The target is an acyl carrier protein from Actinomycetes.

Target sequence: MSTEPTEAPARDEVESTVHRLLAEILYVEPEEVDLETGFIDLGLDSILAVEYVAQLKSELGVSETIEELHDLGTPRALVDHILAESAAA

Starting nanobody binder, numbered sequentially: QVQLQESGGGLVQAGGSLRLSCAASGSISSFLRMDWDRQAPGKQRELVATILRTGSTKYADSVKGRFTISRDNAKNTVYLQMNSLKPEDTAVYYCNALERLSFRHIEDYWGQGTQVTVSS

Predicted complex (target, then binder):
């Protein structure tokens, strides 16, 4: 059995973490958050985004900036970006 | 509609302490964050301290180590403990909260402010 992941995270793992952290920070039901709803529409302002980026780094080891988060705009785009960065590394 | 009411301001000598309270007229469990801001005469309003729903806190550099934000969900109240006060802390202190009313509706509330005056 595998005890330690040494590989890039799977899409499902990234999607689940991106989704869960967002729901926790923004106080929404996980079922209400889809990957296409924009961060601005969900209420992710600059103060909350600082916390979100910090938690993403803590759980996924990624280094997305608040500027990148704003440019990506949606959780789907963020997931795709994280996976692309992991593959390139 | 939530109303925020600040209290605990007053006149205090430099080096002293005050504890500000911000009481909400309803539950604060749905608030995404609560902030304390301040505004001195002739200056822009500045963020002093923030407490997020997650419990995370953030502080302006000018107050770090001297001020502590906390909340009591059972009393629907947020506090600002202000220690080692300096004359430059003199300002009107405002409570601000961001509340999620529905999936796509977020509301921003401000109190009327409480005066803190620190004499030398």
């Amino acid at each position: 059995m595998s005890t330690e992941p040494t590989e890039a995270p799977a899409r499902d793992e990234v999607e689940s973490t991106v989704h869960r952290l967002l729901a926790e920070i923004l106080y929404v039901e996980p079922e209400e958050v889809d990957l296409e709803t924009g961060f601005i529409d969900l209420g992710l302002d600059s103060i909350l985004a600082v916390e979100y980026v910090a938690q993403l780094k803590s759980e996924l080891g990624v280094s997305e900036t608040i500027e990148e988060l704003h440019d990506l705009g949606t959780p789907r785009a963020l997931v795709d970006h994280i996976l692309a960065e992991s593959a390139a590394a | 509609q939530v109303q925020l009411q600040e209290s605990g301001g007053g006149l205090v000598q430099a080096g002293g302490s005050l504890r500000l309270s911000c009481a909400a007229s309803g539950s604060i469990s749905s608030f995404l964050r609560m902030d304390w801001d301040r505004q001195a005469p002739g200056k822009q309003r500045e963020l002093v301290a923030t407490i997020l729903r997650t419990g995370s806190t953030k502080y302006a550099d000018s107050v770090k180590g001297r001020f502590t934000i906390s909340r009591d969900n059972a009393k629907n109240t947020v506090y600002l403990q202000m220690n080692s006060l300096k004359p430059e802390d003199t300002a009107v202190y405002y409570c601000n909260a961001l509340e999620r009313l529905s999936f796509r509706h977020i509301e921003d509330y401000w109190g009327q402010g409480t005066q803190v005056t620190v004499s030398s």

Every structure and effect on binding described here comes from computation rather than experiment.

## Variant 1

Q: Going by the prediction, would I regret ordering p.Thr57Ile?

A: No, predicted binding improves. Neither side chain at this CDR2 position steadily touches the target, so the contacts don't explain the gain. This variant becomes the current lead.

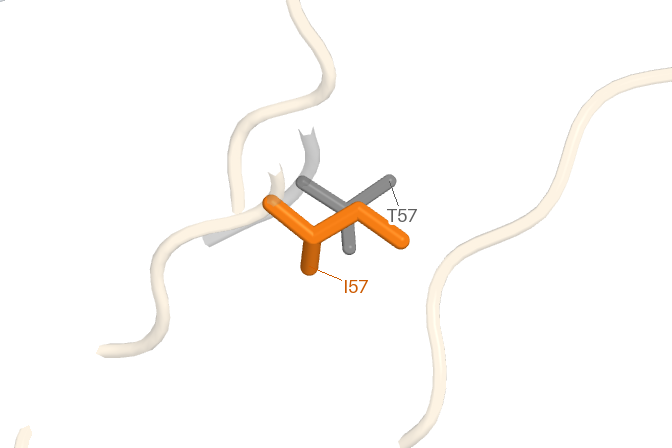
Close-up of p.Thr57Ile, old side chain gray and new orange, with no target residues (otherwise blue) near enough to draw. Throughout, dashed lines are the polar contacts of just the one model drawn; only those that persist from model to model count as bonds in the text.

## Variant 2

Q: Real talk, is p.Leu32Ala/p.Phe103Asp bad news for predicted binding?

A: Yes, it suffers badly, and no reliable complex emerges. In the current lead, CDR1's Leu32 rests against target Leu26, Tyr27 and Leu48, and CDR3's Phe103 against target Val28, Glu32 and Leu42. Either loss of hydrophobic bulk could be responsible.

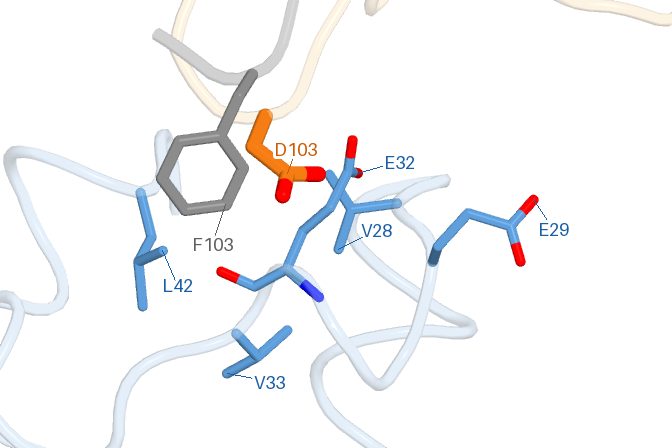
p.Phe103Asp overlaid on the earlier pose, with target Val28, Glu32 and Leu42.

## Variant 3

Q: Does p.Ser30Met/p.Arg104Gly reduce the binder's predicted affinity?

A: Yes, sharply, leaving the pose uncertain. CDR1's Ser30 sits against target Tyr27, while CDR3's Arg104 only grazes target Thr37 and Asp41. Methionine may crowd the tyrosine, or glycine may loosen the loop.

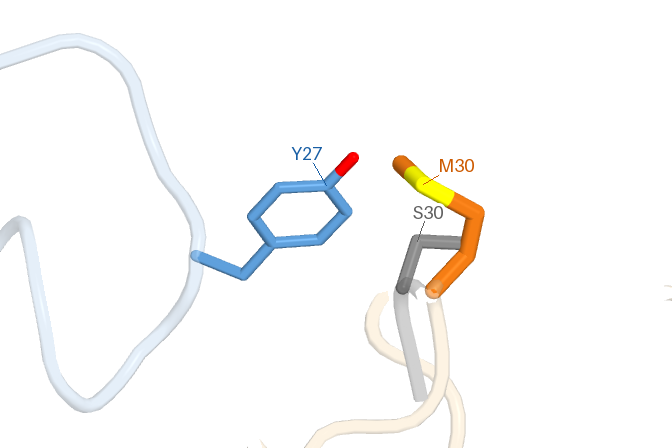
p.Ser30Met overlaid on the earlier pose, with target Tyr27.

## Variant 4

Q: Is p.Leu52Val/p.Ser56Gly an order I'd regret?

A: Not really; predicted binding is about unchanged. In CDR2, Val52 keeps leucine's contacts with target Leu48 and Glu51. Gly56 lacks serine's hydroxyl and loses its hydrogen bond to that glutamate, while binder Thr54 gains contact with target Glu24, perhaps compensating. The current lead stays.

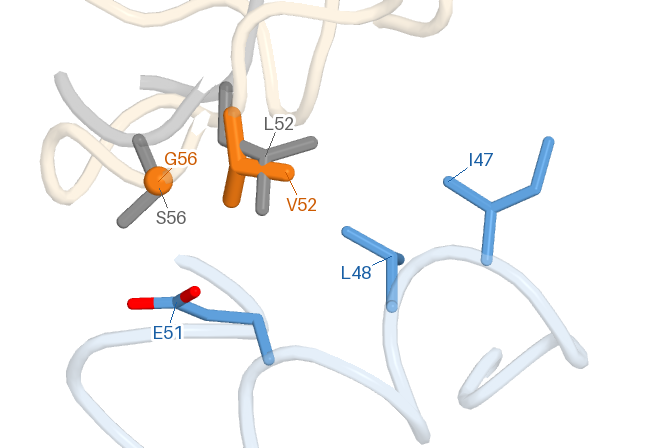
p.Leu52Val/p.Ser56Gly with target Ile47, Leu48 and Glu51.

## Variant 5

Q: Honestly, is p.Leu52Ala/p.Arg100Trp bad news for binding?

A: Yes, predicted binding plunges, with no dependable pose. CDR3's Arg100 hydrogen-bonds to the backbone of target Leu26 and Leu42, an arrangement tryptophan probably cannot reproduce. Ala52 also offers less surface to target Leu48 and Glu51, so the cause is ambiguous.

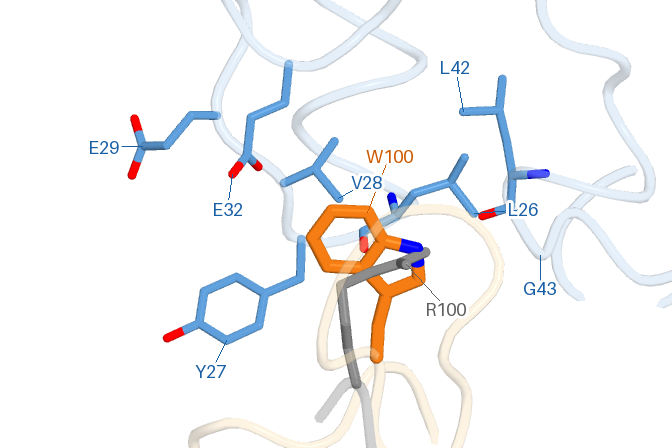
p.Arg100Trp overlaid on the earlier pose, with target Leu26, Val28 and Leu42.

## Variant 6

Q: Does p.Thr54Val/p.Phe103Tyr lower the computed affinity?

A: No, it raises it. Tyr103 preserves the ring's packing and adds hydrogen bonds to the backbone of target Glu32 and Asp34, as its hydroxyl allows. Neighbouring binder Arg104 gains a hydrogen bond to target Thr37. In CDR2, Val54 gives up threonine's hydrogen bond to target Glu51 but nestles against target Glu24, Ile25 and Glu51. Either mutation may contribute, and both join Ile57 in the current lead.

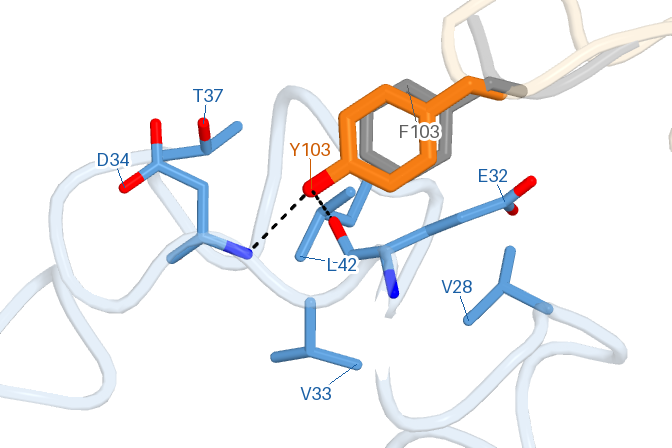
p.Phe103Tyr with target Val28, Glu32, Asp34 and Leu42.

## Variant 7

Q: Would I be sorry I ordered p.Asp35Tyr/p.Arg104Thr?

A: Probably; predicted binding is far worse, and the binder finds no convincing placement. CDR1's Asp35 merely brushes target Ile47, where tyrosine may be too bulky. Thr104 may be too short for arginine's hydrogen bond to target Thr37.

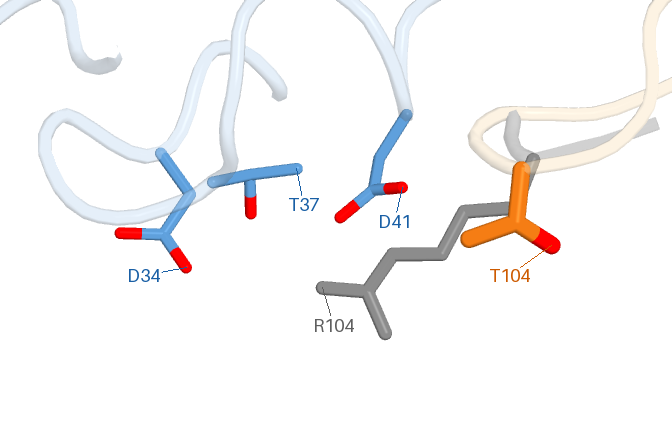
p.Arg104Thr overlaid on the earlier pose, with target Asp34, Thr37 and Asp41.

## Variant 8

Q: Real talk, does p.Leu32Phe/p.Asp35Asn spell trouble for binding?

A: Yes, modelled binding drops steeply, and the pose is unreliable. A rigid ring may not fit leucine's place among target Leu26, Tyr27 and Leu48. Asn35 keeps aspartate's size near target Ile47 but removes its charge, which could also matter.

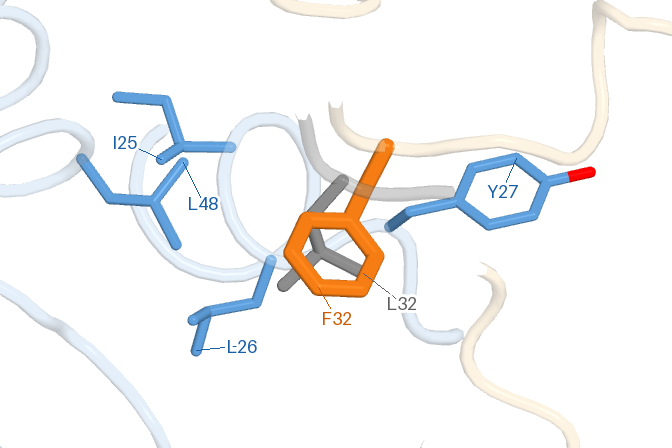
p.Leu32Phe with target Leu26, Tyr27 and Leu48.

## Variant 9

Q: Does p.Arg104Thr/p.Asp108Glu weaken the expected affinity?

A: Yes, greatly, without a trustworthy pose. CDR3's Asp108 has no steady target contact, whereas Arg104 bonds to target Thr37. Thr104's second appearance casts suspicion on it, though neither pairing isolates it.

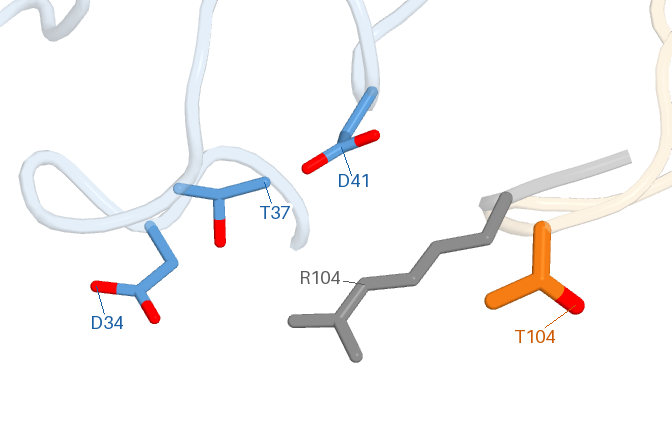
p.Arg104Thr with target Asp34, Thr37 and Asp41.

## Variant 10

Q: Is p.Ser30Arg/p.Arg33Lys something I'd regret ordering?

A: Probably; computed binding falls a long way, and no clear pose forms. CDR1's Arg33 makes a salt bridge with target Asp45 and lies against target Ile47 and Leu48. Lysine keeps the charge but lacks arginine's broad, flat tip, while Arg30 may crowd target Tyr27.

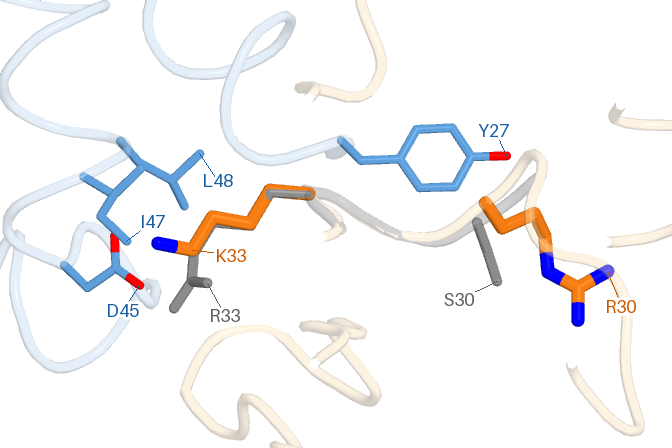
p.Ser30Arg/p.Arg33Lys overlaid on the earlier pose, with target Tyr27, Asp45, Ile47 and Leu48.

## Variant 11

Q: Frankly, is p.Leu52Met/p.Arg100Lys bad news for predicted binding?

A: Yes, it suffers heavily, and the complex is poorly defined. Lysine may not span the backbone of target Leu26 and Leu42 as arginine's branched tip does. Flexible Met52 could also sit less snugly against target Leu48 and Glu51.

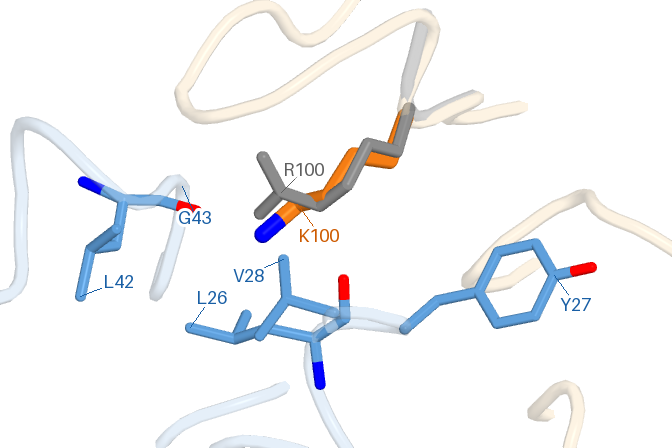
p.Arg100Lys overlaid on the earlier pose, with target Leu26, Val28 and Leu42.

## Variant 12

Q: Does p.Arg104Thr alone reduce the modelled affinity?

A: Yes, drastically, with no credible pose. This mutation could therefore account for variants 7 and 9. Arginine's reach to target Thr37 may matter, as may its positive charge near target Asp34 and Asp41.

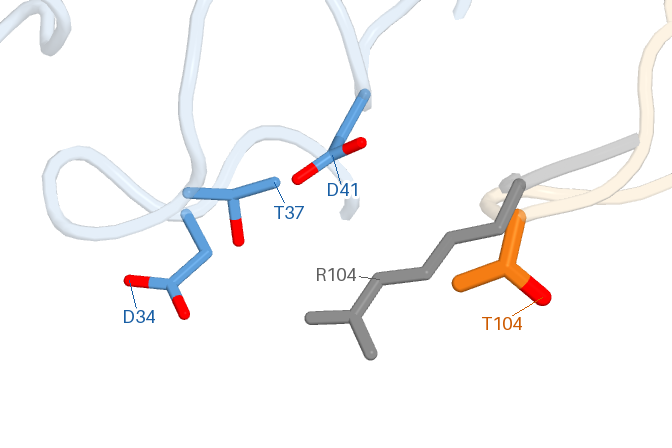
p.Arg104Thr with target Asp34, Thr37 and Asp41.

## Variant 13

Q: Would I regret ordering p.Asp35Tyr by itself?

A: Probably; predicted binding is much worse, and the pose is unresolved. Each half of variant 7 is thus damaging alone. Aspartate's faint contact with target Ile47 doesn't explain this; its size or charge may instead support the binder's loops.

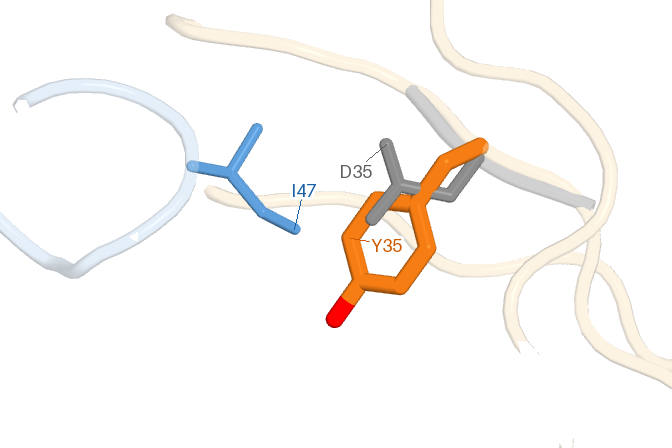
p.Asp35Tyr overlaid on the earlier pose, with target Ile47.

## Variant 14

Q: Real talk, is p.Arg33Lys/p.Tyr103Phe bad news for binding?

A: Yes, predicted binding suffers greatly, although a pose survives. Lys33 keeps the salt bridge to target Asp45 but loses target Leu48. Phe103 loses the backbone hydrogen bonds and its contact with target Val28, and binder Arg104 releases target Thr37. A new salt bridge from binder Lys58 to target Glu51 evidently cannot compensate.

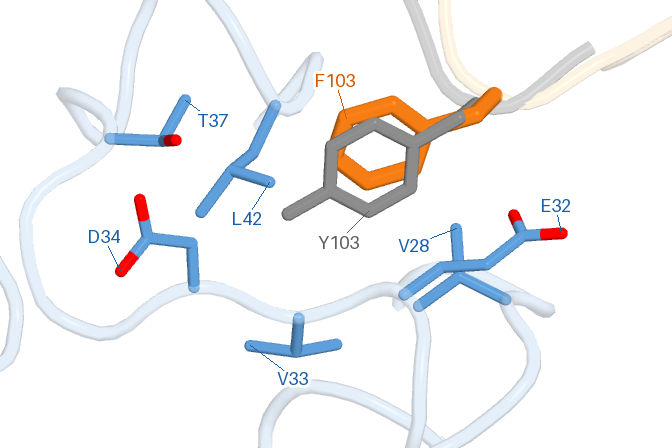
p.Tyr103Phe with target Val28, Glu32, Asp34 and Thr37.

## Variant 15

Q: Does p.Arg53Lys/p.Tyr103Arg cut the predicted affinity?

A: Yes, severely, and the binder's placement becomes doubtful. CDR2's Arg53 leans on target Tyr27, whose ring may suit arginine's flat tip better than lysine. Arg103 also removes the aromatic ring covering target Val28 and Leu42. Either could explain the drop.

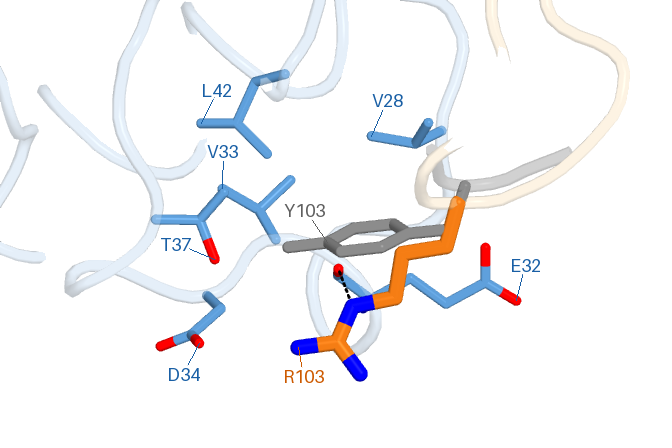
p.Tyr103Arg with target Val28, Glu32, Asp34 and Leu42.

## Variant 16

Q: Is p.Ser30Tyr/p.Asp35Ser an order I'd come to regret?

A: Probably; expected binding is far weaker, with no settled pose. Tyr30 adds bulk beside target Tyr27, and Ser35 removes the charge near target Ile47. Every larger residue tried at binder position 30 has fared poorly, but always alongside another mutation.

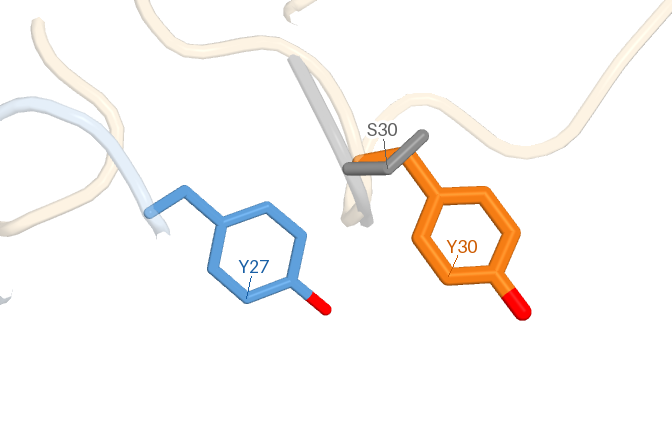
p.Ser30Tyr overlaid on the earlier pose, with target Tyr27.

## Variant 17

Q: Honestly, is p.Tyr103Asp bad news for computed binding?

A: Yes, it falls steeply, and no reliable complex forms. Aspartate probably cannot cover target Val28 and Leu42 or reach tyrosine's backbone partners, and target Glu32 and Asp34 may repel it.

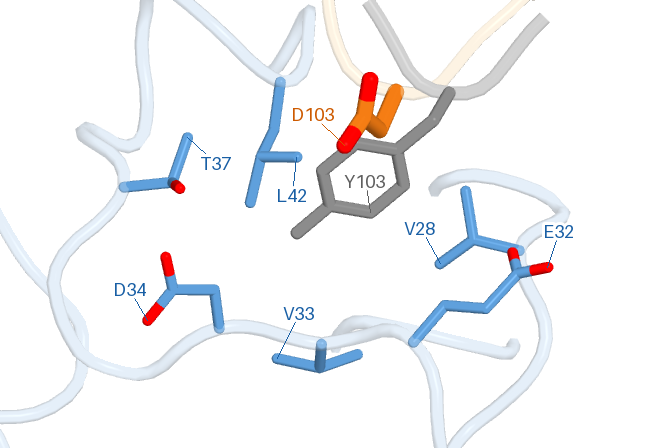
p.Tyr103Asp overlaid on the earlier pose, with target Val28, Glu32, Asp34 and Leu42.

## Variant 18

Q: Does p.Ser29Asp/p.Ser56Thr reduce the binder's predicted affinity?

A: No, it raises it. Thr56 keeps serine's hydrogen bond to target Glu51 and adds packing there, plausibly through its methyl group. CDR1's Asp29, like serine, only skims target Tyr27, but binder Arg53 gains a hydrogen bond to that tyrosine. Neither mutation is tested alone, and both enter the current lead.

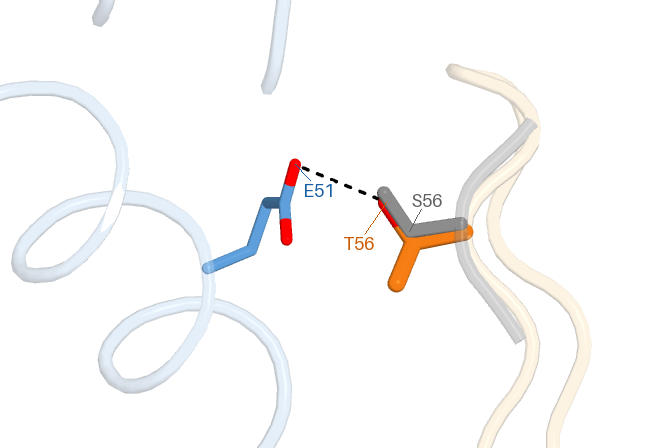
p.Ser56Thr with target Glu51.

## The resulting design

The best design overall is variant 18, carrying p.Ser29Asp/p.Thr54Val/p.Ser56Thr/p.Thr57Ile/p.Phe103Tyr. Its predicted binding is far better than the starting binder's, and its interface is modelled with moderate confidence.

Final sequence: QVQLQESGGGLVQAGGSLRLSCAASGSIDSFLRMDWDRQAPGKQRELVATILRVGTIKYADSVKGRFTISRDNAKNTVYLQMNSLKPEDTAVYYCNALERLSYRHIEDYWGQGTQVTVSS

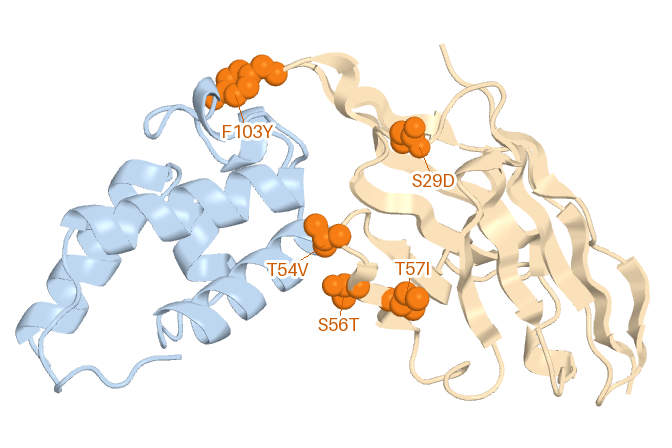
The final complex, target pale blue and binder pale orange, with side chains that differ from the start as orange spheres.

## What this target wants

The predictions favor a binder that covers this acidic target's hydrophobic patches and offers hydrogen-bond donors around them. In CDR3, that means Tyr103 over target Val28 and Leu42, bonding to the backbone of target Glu32 and Asp34. Beside it, Arg100 engages the backbone of target Leu26 and Leu42, Arg104 reaches target Thr37, and Ile106 rests on target Gly43.

In CDR1, they favor hydrophobic Leu32 among target Leu26, Tyr27 and Leu48, Arg33 paired with target Asp45, and a small Ser30. In CDR2, they favor Arg53 against target Tyr27, with branched Leu52, Val54 and hydroxyl-bearing Thr56 around target Glu51. Ile57 helps without steady contact.

The clearest things to avoid in the binder, each tested alone, are aspartate at 103, threonine at 104 and tyrosine at 35. The predictions also discourage enlarging Ser30, resizing Leu32 or swapping interface arginines for lysine, though that evidence comes only from paired mutations.